# An antibody Fv against a helix-turn-helix regulator

Target, a helix-turn-helix transcriptional regulator from Paracoccaceae: MSQKTSELFASMGARLAITRNEIGLSQAGMAEALGVSHRAYHSYEKGQRGLPVETLVALHDRFQVDLMWILLGNRSARVEHDLKALEEFEVALDTYLAKQGIKLKTEKRGAIAARWYRSFLQGKPIEMDDVHTWIELLTE

Starting Fv (chains H: and L:, each numbered sequentially; target residues carry no prefix): VH: EVQLVESGAEVKKPGSSVKVSCKASGGSLGNSSITWVRQAPGQGLEWVGGFYFALRRGNYAQKFQGRVTITADESTSTAYMELTSLTSEDTAVYYCARDDFDTDIPLQPWGQGTLVTVSS VL: DIQLTQSPSSLSASVGDRVTITCQASQDTDKSLNWYQQKPGKAPNLLIYDTDKLHTGVPSRFRGSGSGTDFTFTISSLQPEDIATYYCQQDFRDRLTFGQGTRLEIK

Modelled complex:
């Protein structure tokens, strides 16, 4: 087993253990819930081998676990951080629109927010100056 | 090193019950199971069931559901398998084995086996 | 439940021969397949776990391989003390199952 593969399985095992603790189950309880033996489950958490696809599907189906977290370490929600960023964006946008006397149709305002949020999730949040440019293009 | 010692041979009549014990020494049972595997004369190995200490309950092969109960006393490190409504087809050696989930090693060690003979 | 089918059911071989036993599972077991040796009158003894890992003290002439549903157990050079019945066993599911066994004899 290559060093790269071993590191992947170890990372997945660690995230699996974190997820199990967040759910509040013992290793034995999680094994039963996933339909694998207690021994097989132990192997996955220790990173001795990768989770089978069937077991990953069971994890998602049973507990609504984000599989990107298990596989890649990507959490889809830093809920509090993302909510704060979204709140700051909405305030900044509303302040700009009020200051400029601009009224946007509801659907266009939604499109701007969705575009900003998409960029924010990609780690490249759009500057307010660029958002202002979008607004100008949409009102022409 | 964990060792498993089983209770002695038993001769039973059809329709009766048998209770076999398995005493573990030399280790903790907390994250493990004690499992029972039987072998009729000249036949292969057949899993009967096990007791899971972390869950404090038994799990049984479908064939034995309703006739077998596996329990344990953690204070004495002893597991018990009770099989009811015996027939001659239940004549077998009954092995206990330990499955320690904290190690990579499955079903090791095994007890010496308990011969249960069912005859009229 | 996962059914395990061993082939052959019995075989005779000479000392020094290479012996091969196969185990086929009815469902994917990943690598959760173990091999046990049972000598007459004795409890089974673990040889190989997780497909290909030798248990402590097991001679290197014993080898396992495979994955998923198809597994192979090999003795590279048969020794007289290897007369036994060999079982594959899966622990991918909590309802453990064994193969029917392969009885190995010396010619």
């Amino acid at each position: 087993m290559s060093q790269k593969t071993s590191e992947l399985f170890a990372s997945m095992g660690a995230r699996l253990a974190i997820t199990r603790n967040e759910i509040g189950l013992s290793q034995a309880g999680m094994a039963e819930a996933l339909g694998v033996s207690h021994r097989a489950y132990h192997s996955y958490e220790k990173g001795q081998r990768g989770l089978p696809v069937e077991t990953l599907v069971a994890l998602h189906d049973r507990f609504q676990v984000d599989l990107m977290w298990i596989l890649l370490g990507n959490r889809s929600a830093r809920v509090e951080h993302d909510l704060k960023a979204l709140e700051e964006f909405e305030v900044a946008l509303d302040t700009y629109l009020a200051k400029q006397g601009i009224k946007l149709k509801t659907e266009k305002r939604g499109a701007i927010a969705a575009r900003w949020y998409r960029s924010f999730l990609q780690g490249k949040p759009i500057e307010m100056d660029d958002v202002h440019t979008w607004i100008e293009l949409l009102t022409e | 090193e964990v060792q498993l010692v089983e209770s002695g041979a038993e001769v039973k009549k059809p329709g009766s019950s048998v209770k076999v014990s398995c005493k573990a020494s030399g280790g903790s049972l907390g994250n493990s199971s004690i499992t029972w595997v039987r072998q009729a004369p000249g036949q292969g190995l057949e899993w009967v069931g096990g007791f899971y200490f972390a869950l404090r309950r038994g799990n049984y092969a479908q064939k034995f559901q309703g006739r077998v109960t596996i329990t344990a006393d953690e204070s004495t490190s002893t597991a018990y398998m009770e099989l009811t409504s015996l027939t001659s087809e239940d004549t077998a050696v009954y092995y206990c084995a330990r499955d320690d989930f904290d190690t990579d090693i499955p079903l090791q060690p095994w007890g010496q086996g308990t011969l249960v003979t069912v005859s009229s | 439940d996962i059914q395990l089918t061993q082939s052959p059911s019995s075989l005779s071989a000479s000392v020094g021969d290479r012996v091969t036993i196969t185990c086929q599972a009815s469902q994917d077991t990943d690598k959760s397949l173990n091999w046990y040796q049972q000598k007459p009158g004795k409890a089974p003894n673990l040889l190989i776990y997780d497909t290909d890992k030798l248990h402590t003290g097991v001679p290197s002439r014993f080898r396992g391989s495979g994955s998923g549903t198809d597994f192979t157990f090999t003795i590279s050079s048969l020794q007289p003390e290897d007369i036994a019945t060999y079982y594959c066993q899966q622990d991918f599911r909590d309802r453990l199952t064994f193969g029917q066994g392969t009885r190995l004899e010396i010619k």

All structures here, and all gains, losses and ties in binding, are computed rather than measured.

## The heavy-chain loops and the light-chain edge

Step 1, H:Ala54→Leu + H:Phe101→Asn + L:Ser32→Trp, is predicted to bind far more weakly than the starting design, which remains the baseline. Originally H:Ala54 grazes Ala28, H:Phe101 lies against His38 and Arg39, and L:Ser32 hydrogen-bonds to Arg49. The mutant cannot be placed reliably, so lost aromatic surface and added bulk are only possible causes.

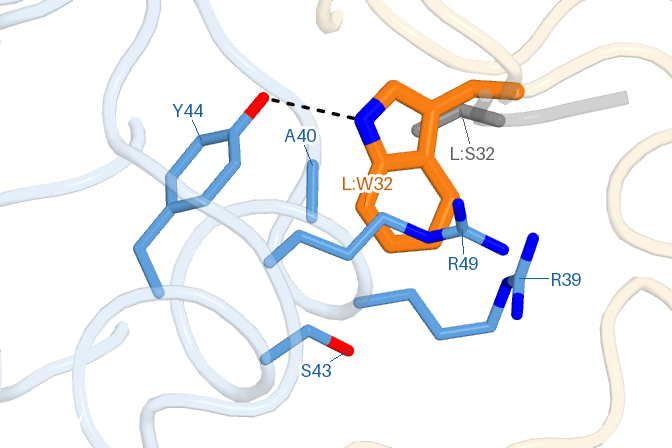
L:Ser32→Trp near Arg39, Ser43 and Arg49, with the old side chain gray, the new one orange and target residues blue. In every panel, a dashed line is a polar contact in that particular model; the text goes by what most predictions agree on, which may be fewer bonds.

Step 2 combines H:Leu55→Asp + L:Asp30→Leu + L:Phe92→Tyr. Predicted binding is improved, and all three enter the baseline. H:Asp55 keeps leucine's contact with Ala28 and adds hydrogen bonds to Ser26 and the Ala28 backbone. L:Leu30 gives up a salt bridge to Arg49 but offers Pro52 a nonpolar partner. L:Tyr92 keeps the backbone bond with Ser37 and gains a hydrogen bond to Glu54. Any of these matches could account for the gain.

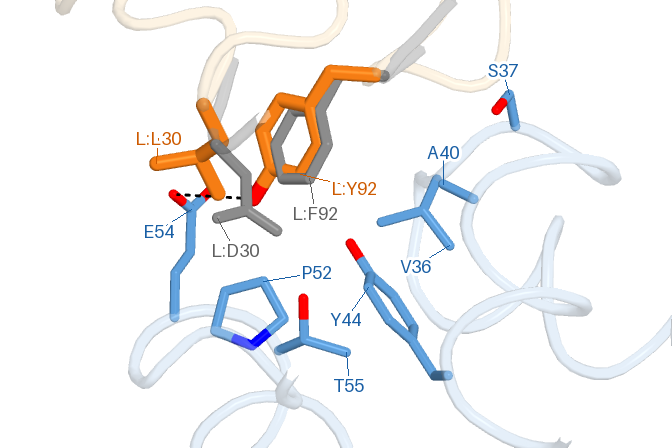
L:Phe92→Tyr and L:Asp30→Leu beside Val36, Ser37, Pro52 and Glu54.

## Around Arg39 and His38

Step 3, H:Arg57→Tyr + H:Pro106→Asp + L:Asp91→His, underperforms severely in silico. In the baseline, H:Arg57 pairs with Glu32, while Arg39 meets both the H:Pro106 ring and the L:Asp91 carboxylate. No dependable complex emerges, but removing two complementary charges together is a plausible cause.

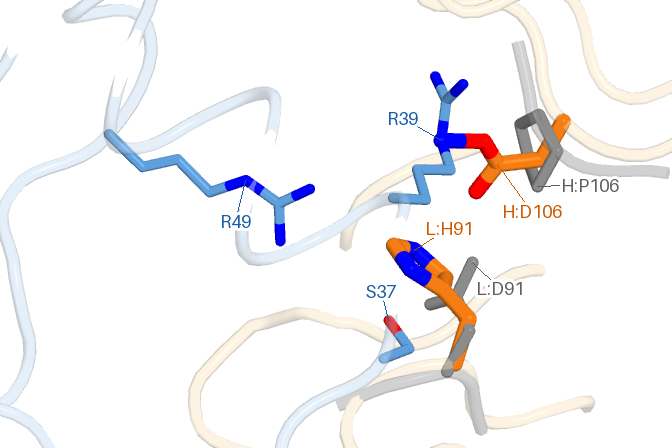
L:Asp91→His and H:Pro106→Asp with Ser37, Arg39 and Arg49.

With H:Tyr52→Glu + H:Phe101→Ile in step 4, predicted binding is reduced. H:Glu52 loses tyrosine's contacts with Gln27, though it hydrogen-bonds to His38. H:Ile101 still touches His38, Arg39 and His42, but the backbone bond to His42 disappears. A branched side chain may cover these flat groups less well than a ring, although the glutamate could equally be responsible.

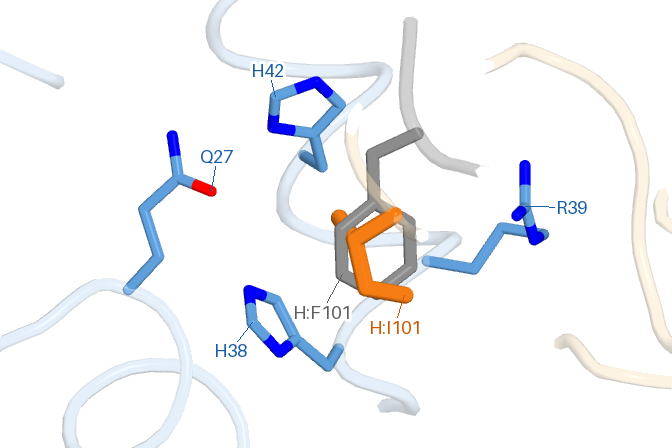
H:Phe101→Ile beside His38, Arg39 and His42.

## CDR-L3 along Gly35 to Ser37

Step 5 tries L:Tyr92→Phe + L:Asp94→Leu, and predicted binding is essentially unchanged, so the baseline stands. Removing the hydroxyl removes the bond to Glu54. L:Leu94 trades aspartate's contacts with Gly35 and Val36 for one with Glu32. The effects may cancel, or both may be small.

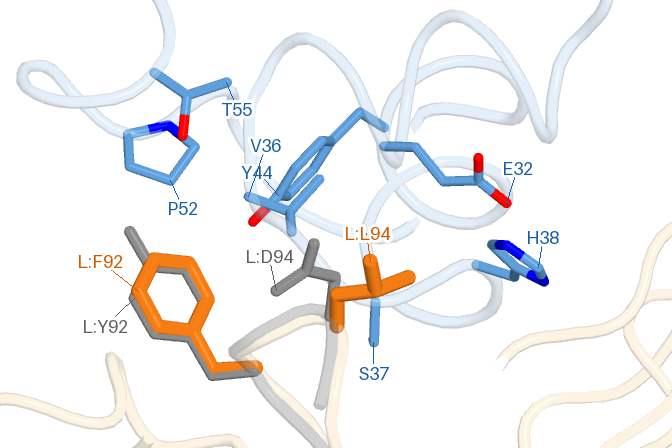
L:Tyr92→Phe and L:Asp94→Leu near Glu32, Val36, Ser37 and Pro52.

In step 6, H:Phe101→Ile + L:Tyr92→Phe + L:Leu96→Pro is predicted to weaken binding greatly. H:Ile101 keeps its predecessor's partners, L:Phe92 again lacks the Glu54 bond, and L:Pro96 loses a faint contact with Ser37. Elsewhere, the H:Arg57 salt bridge and contacts between CDR-L3 and Gly35 vanish. Proline may reshape the loop, but its effect is not isolated.

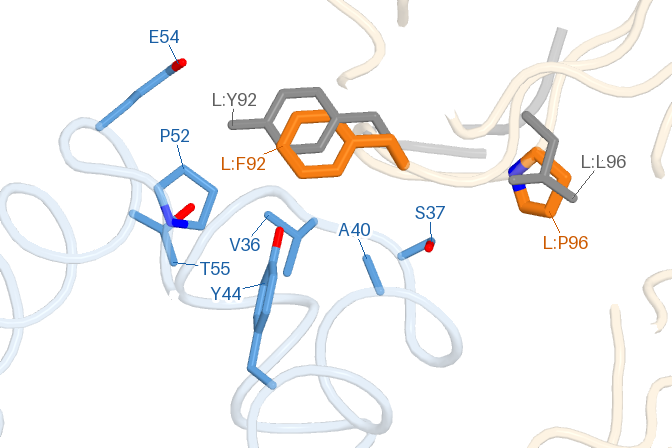
L:Tyr92→Phe and L:Leu96→Pro with Val36, Ser37, Pro52 and Glu54.

## The His42 side

Step 7, H:Asn31→Gln + H:Pro106→Tyr, is predicted to bind much more weakly. H:Asn31 hydrogen-bonds to His42 in the baseline, and H:Pro106 rests on Arg39. Both replacements are larger and might crowd these sites, but the mutant's placement is too uncertain to tell.

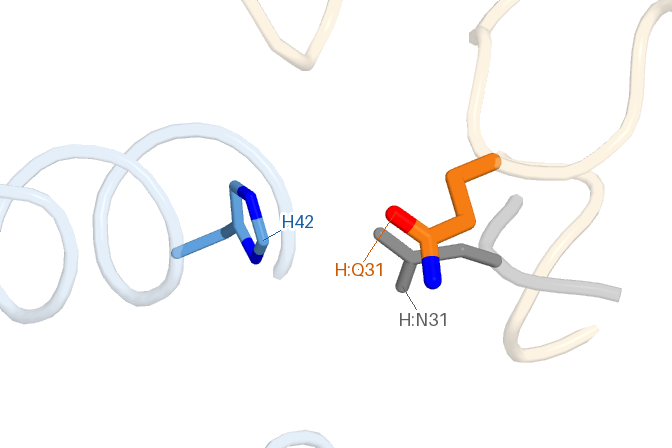
H:Asn31→Gln beside His42.

## Between Glu32 and Pro52

Step 8, H:Tyr52→Val + L:Ser32→Asn + L:Asp94→Leu, outperforms the baseline in silico and replaces it. H:Val52 lets go of Gln27 but retains Ala28 and His38. L:Asn32 loses serine's hydrogen bond and only brushes Arg49 and Ala40. L:Leu94 now reaches both Glu32 and His38 while keeping the backbone bond with Gly35. Nonpolar cover around His38 may help, as may removing an acid near Glu32, but the same leucine brought no net gain in step 5.

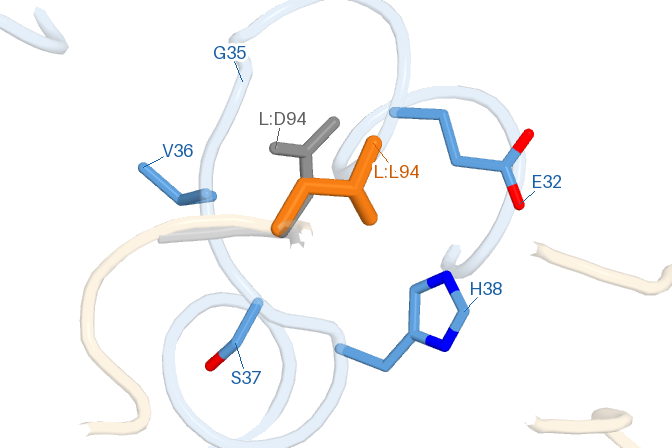
L:Asp94→Leu among Glu32, Gly35, Val36 and His38.

Predicted binding is sharply reduced by L:Tyr92→Ile + L:Leu94→Ala in step 9. L:Ile92 keeps the Ser37 backbone bond but loses Pro52 and Glu54. L:Ala94 no longer engages Glu32, His38 or Gly35, and H:Val52 also loses His38. The smaller side chains probably leave this surface underfilled.

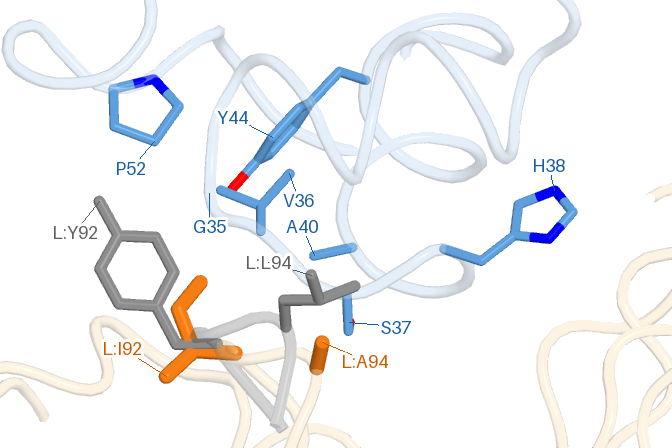
L:Tyr92→Ile and L:Leu94→Ala near Gly35, Ser37, His38 and Pro52.

Step 10 introduces H:Arg57→Gln + H:Gly58→Ala + L:Tyr92→Gly, which underperforms by a wide margin in silico. Neutral H:Gln57 touches only Ala28, forfeiting Gly29 and the Glu32 salt bridge, and H:Ala58 loses glycine's slight contact with Glu32. L:Gly92 still bonds to Ser37 but has no side chain for Pro52 or Glu54. The backbone bond evidently cannot offset these combined losses.

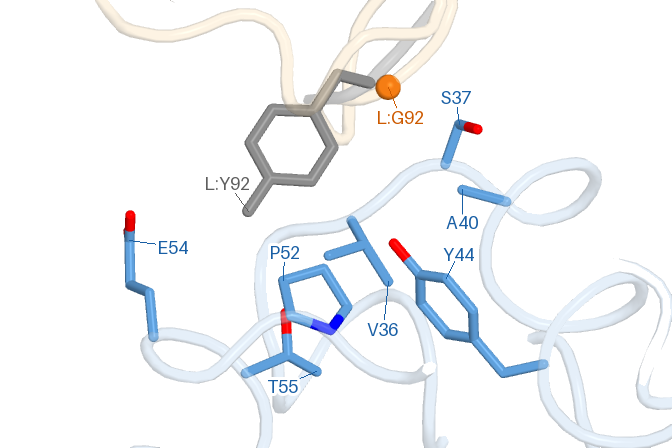
L:Tyr92→Gly with Val36, Ser37, Pro52 and Glu54.

In step 11, H:Phe101→His + L:Tyr92→His is predicted to weaken binding substantially. H:His101 hydrogen-bonds to His38 but leaves Arg39 and His42, while L:His92 retains only the Ser37 backbone bond. H:Asp104 also loses its salt bridge to Arg49. The smaller, more polar imidazole appears to be a poor substitute for a six-membered ring at one or both sites.

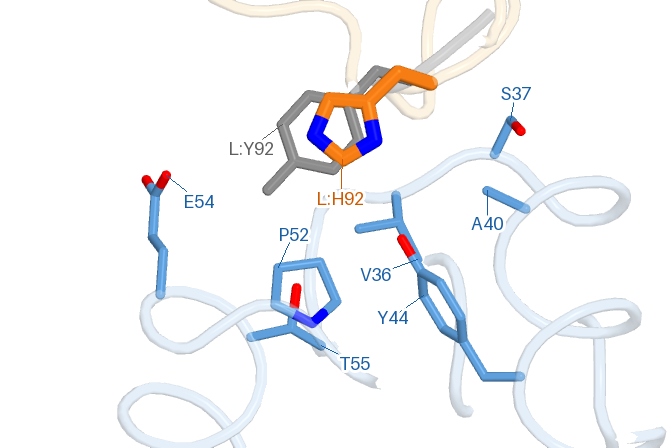
L:Tyr92→His beside Ser37, Pro52 and Glu54.

## Behind the contact surface

Step 12, H:Leu107→Met + L:Thr29→Val, is predicted to bind more tightly and becomes the baseline. Neither position touches the target consistently before or after, so contacts do not explain the gain. Both adjoin contact residues, H:Pro106 and L:Leu30, and might help to seat their loops.

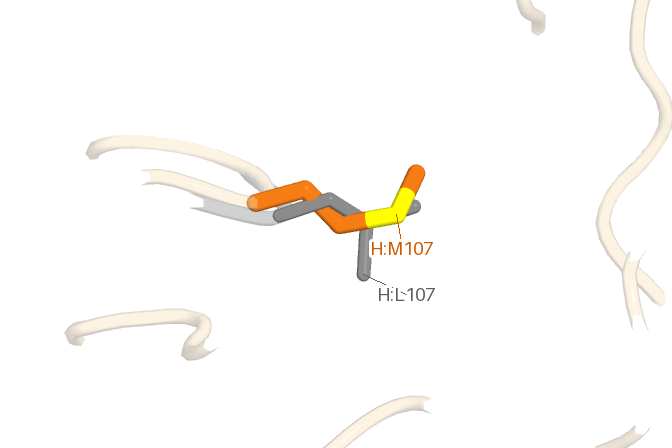
H:Leu107→Met, with no target residue close enough to be drawn.

## The residues flanking His38

With H:Val52→His + L:Leu94→Lys in step 13, predicted binding is greatly reduced. H:His52 keeps His38 but loses Ala28, and H:Asp55 loses its bond to the Ala28 backbone. L:Lys94 forms no salt bridge with Glu32, instead leaving both it and His38 for Gly35 and Val36. An opposite charge nearby does not guarantee an ion pair, and the nonpolar pair seems to fit better.

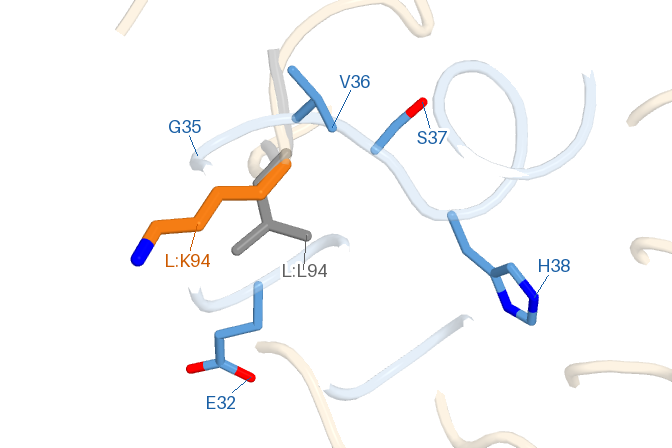
L:Leu94→Lys near Glu32, Gly35, Val36 and His38.

Step 14, H:Phe101→His + L:Asp30's successor L:Leu30→Phe + L:Asn32→Tyr, is predicted to bind far more weakly. H:His101 leaves His38 and Arg39 and merely skims His42 and Lys46. L:Phe30 preserves the Pro52 contact, and L:Tyr32 settles against Ala40 and Arg49 and hydrogen-bonds to Ser43. However, L:Leu94 loses His38, and L:Lys53 comes close to the like-charged Arg49. New contacts at the edge apparently do not repay these costs.

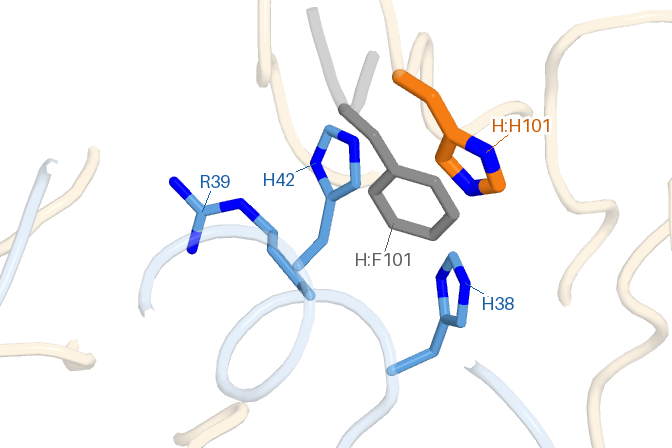
H:Phe101→His beside His38, Arg39 and His42.

## What the target asks of a binder

The best design carries the mutations of steps 2, 8 and 12. It far outperforms the start in silico, and its interface is modelled with confidence.

Final Fv: VH: EVQLVESGAEVKKPGSSVKVSCKASGGSLGNSSITWVRQAPGQGLEWVGGFVFADRRGNYAQKFQGRVTITADESTSTAYMELTSLTSEDTAVYYCARDDFDTDIPMQPWGQGTLVTVSS VL: DIQLTQSPSSLSASVGDRVTITCQASQDVLKNLNWYQQKPGKAPNLLIYDTDKLHTGVPSRFRGSGSGTDFTFTISSLQPEDIATYYCQQDYRLRLTFGQGTRLEIK

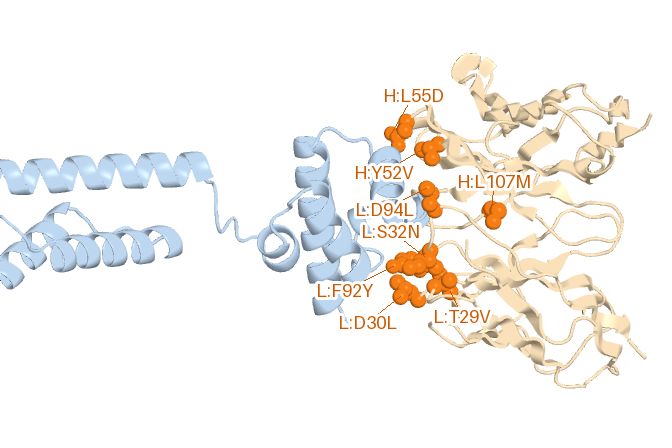
The final complex, with the target pale blue, the binder pale orange and side chains that differ from the start as orange spheres.

The predictions favor nonpolar cover around His38, supplied by H:Val52, L:Leu94 and H:Phe101, which also spans Arg39 and His42. Pro52 takes L:Leu30 and a large ring at L:92, where tyrosine is retained and phenylalanine seems tolerable. Backbone bonds tie CDR-L3 to Gly35 and Ser37, H:Asp55 accepts a bond from the Ala28 backbone, and H:Pro106 rests on Arg39.

The favored design also matches charges. H:Asp104, L:Asp50 and L:Asp91 surround Arg39, the first two also reaching Arg49, and H:Asp102 meets Lys46. H:Arg57 and L:Arg93 pair with Glu32 and Glu54.

The predictions argue against replacing H:Phe101, H:Arg57 or H:Pro106, shrinking the ring at L:92, putting alanine or lysine at L:94, or placing a bulky aromatic at L:32. Because every step changes several residues, these preferences rest on combinations rather than on isolated mutations.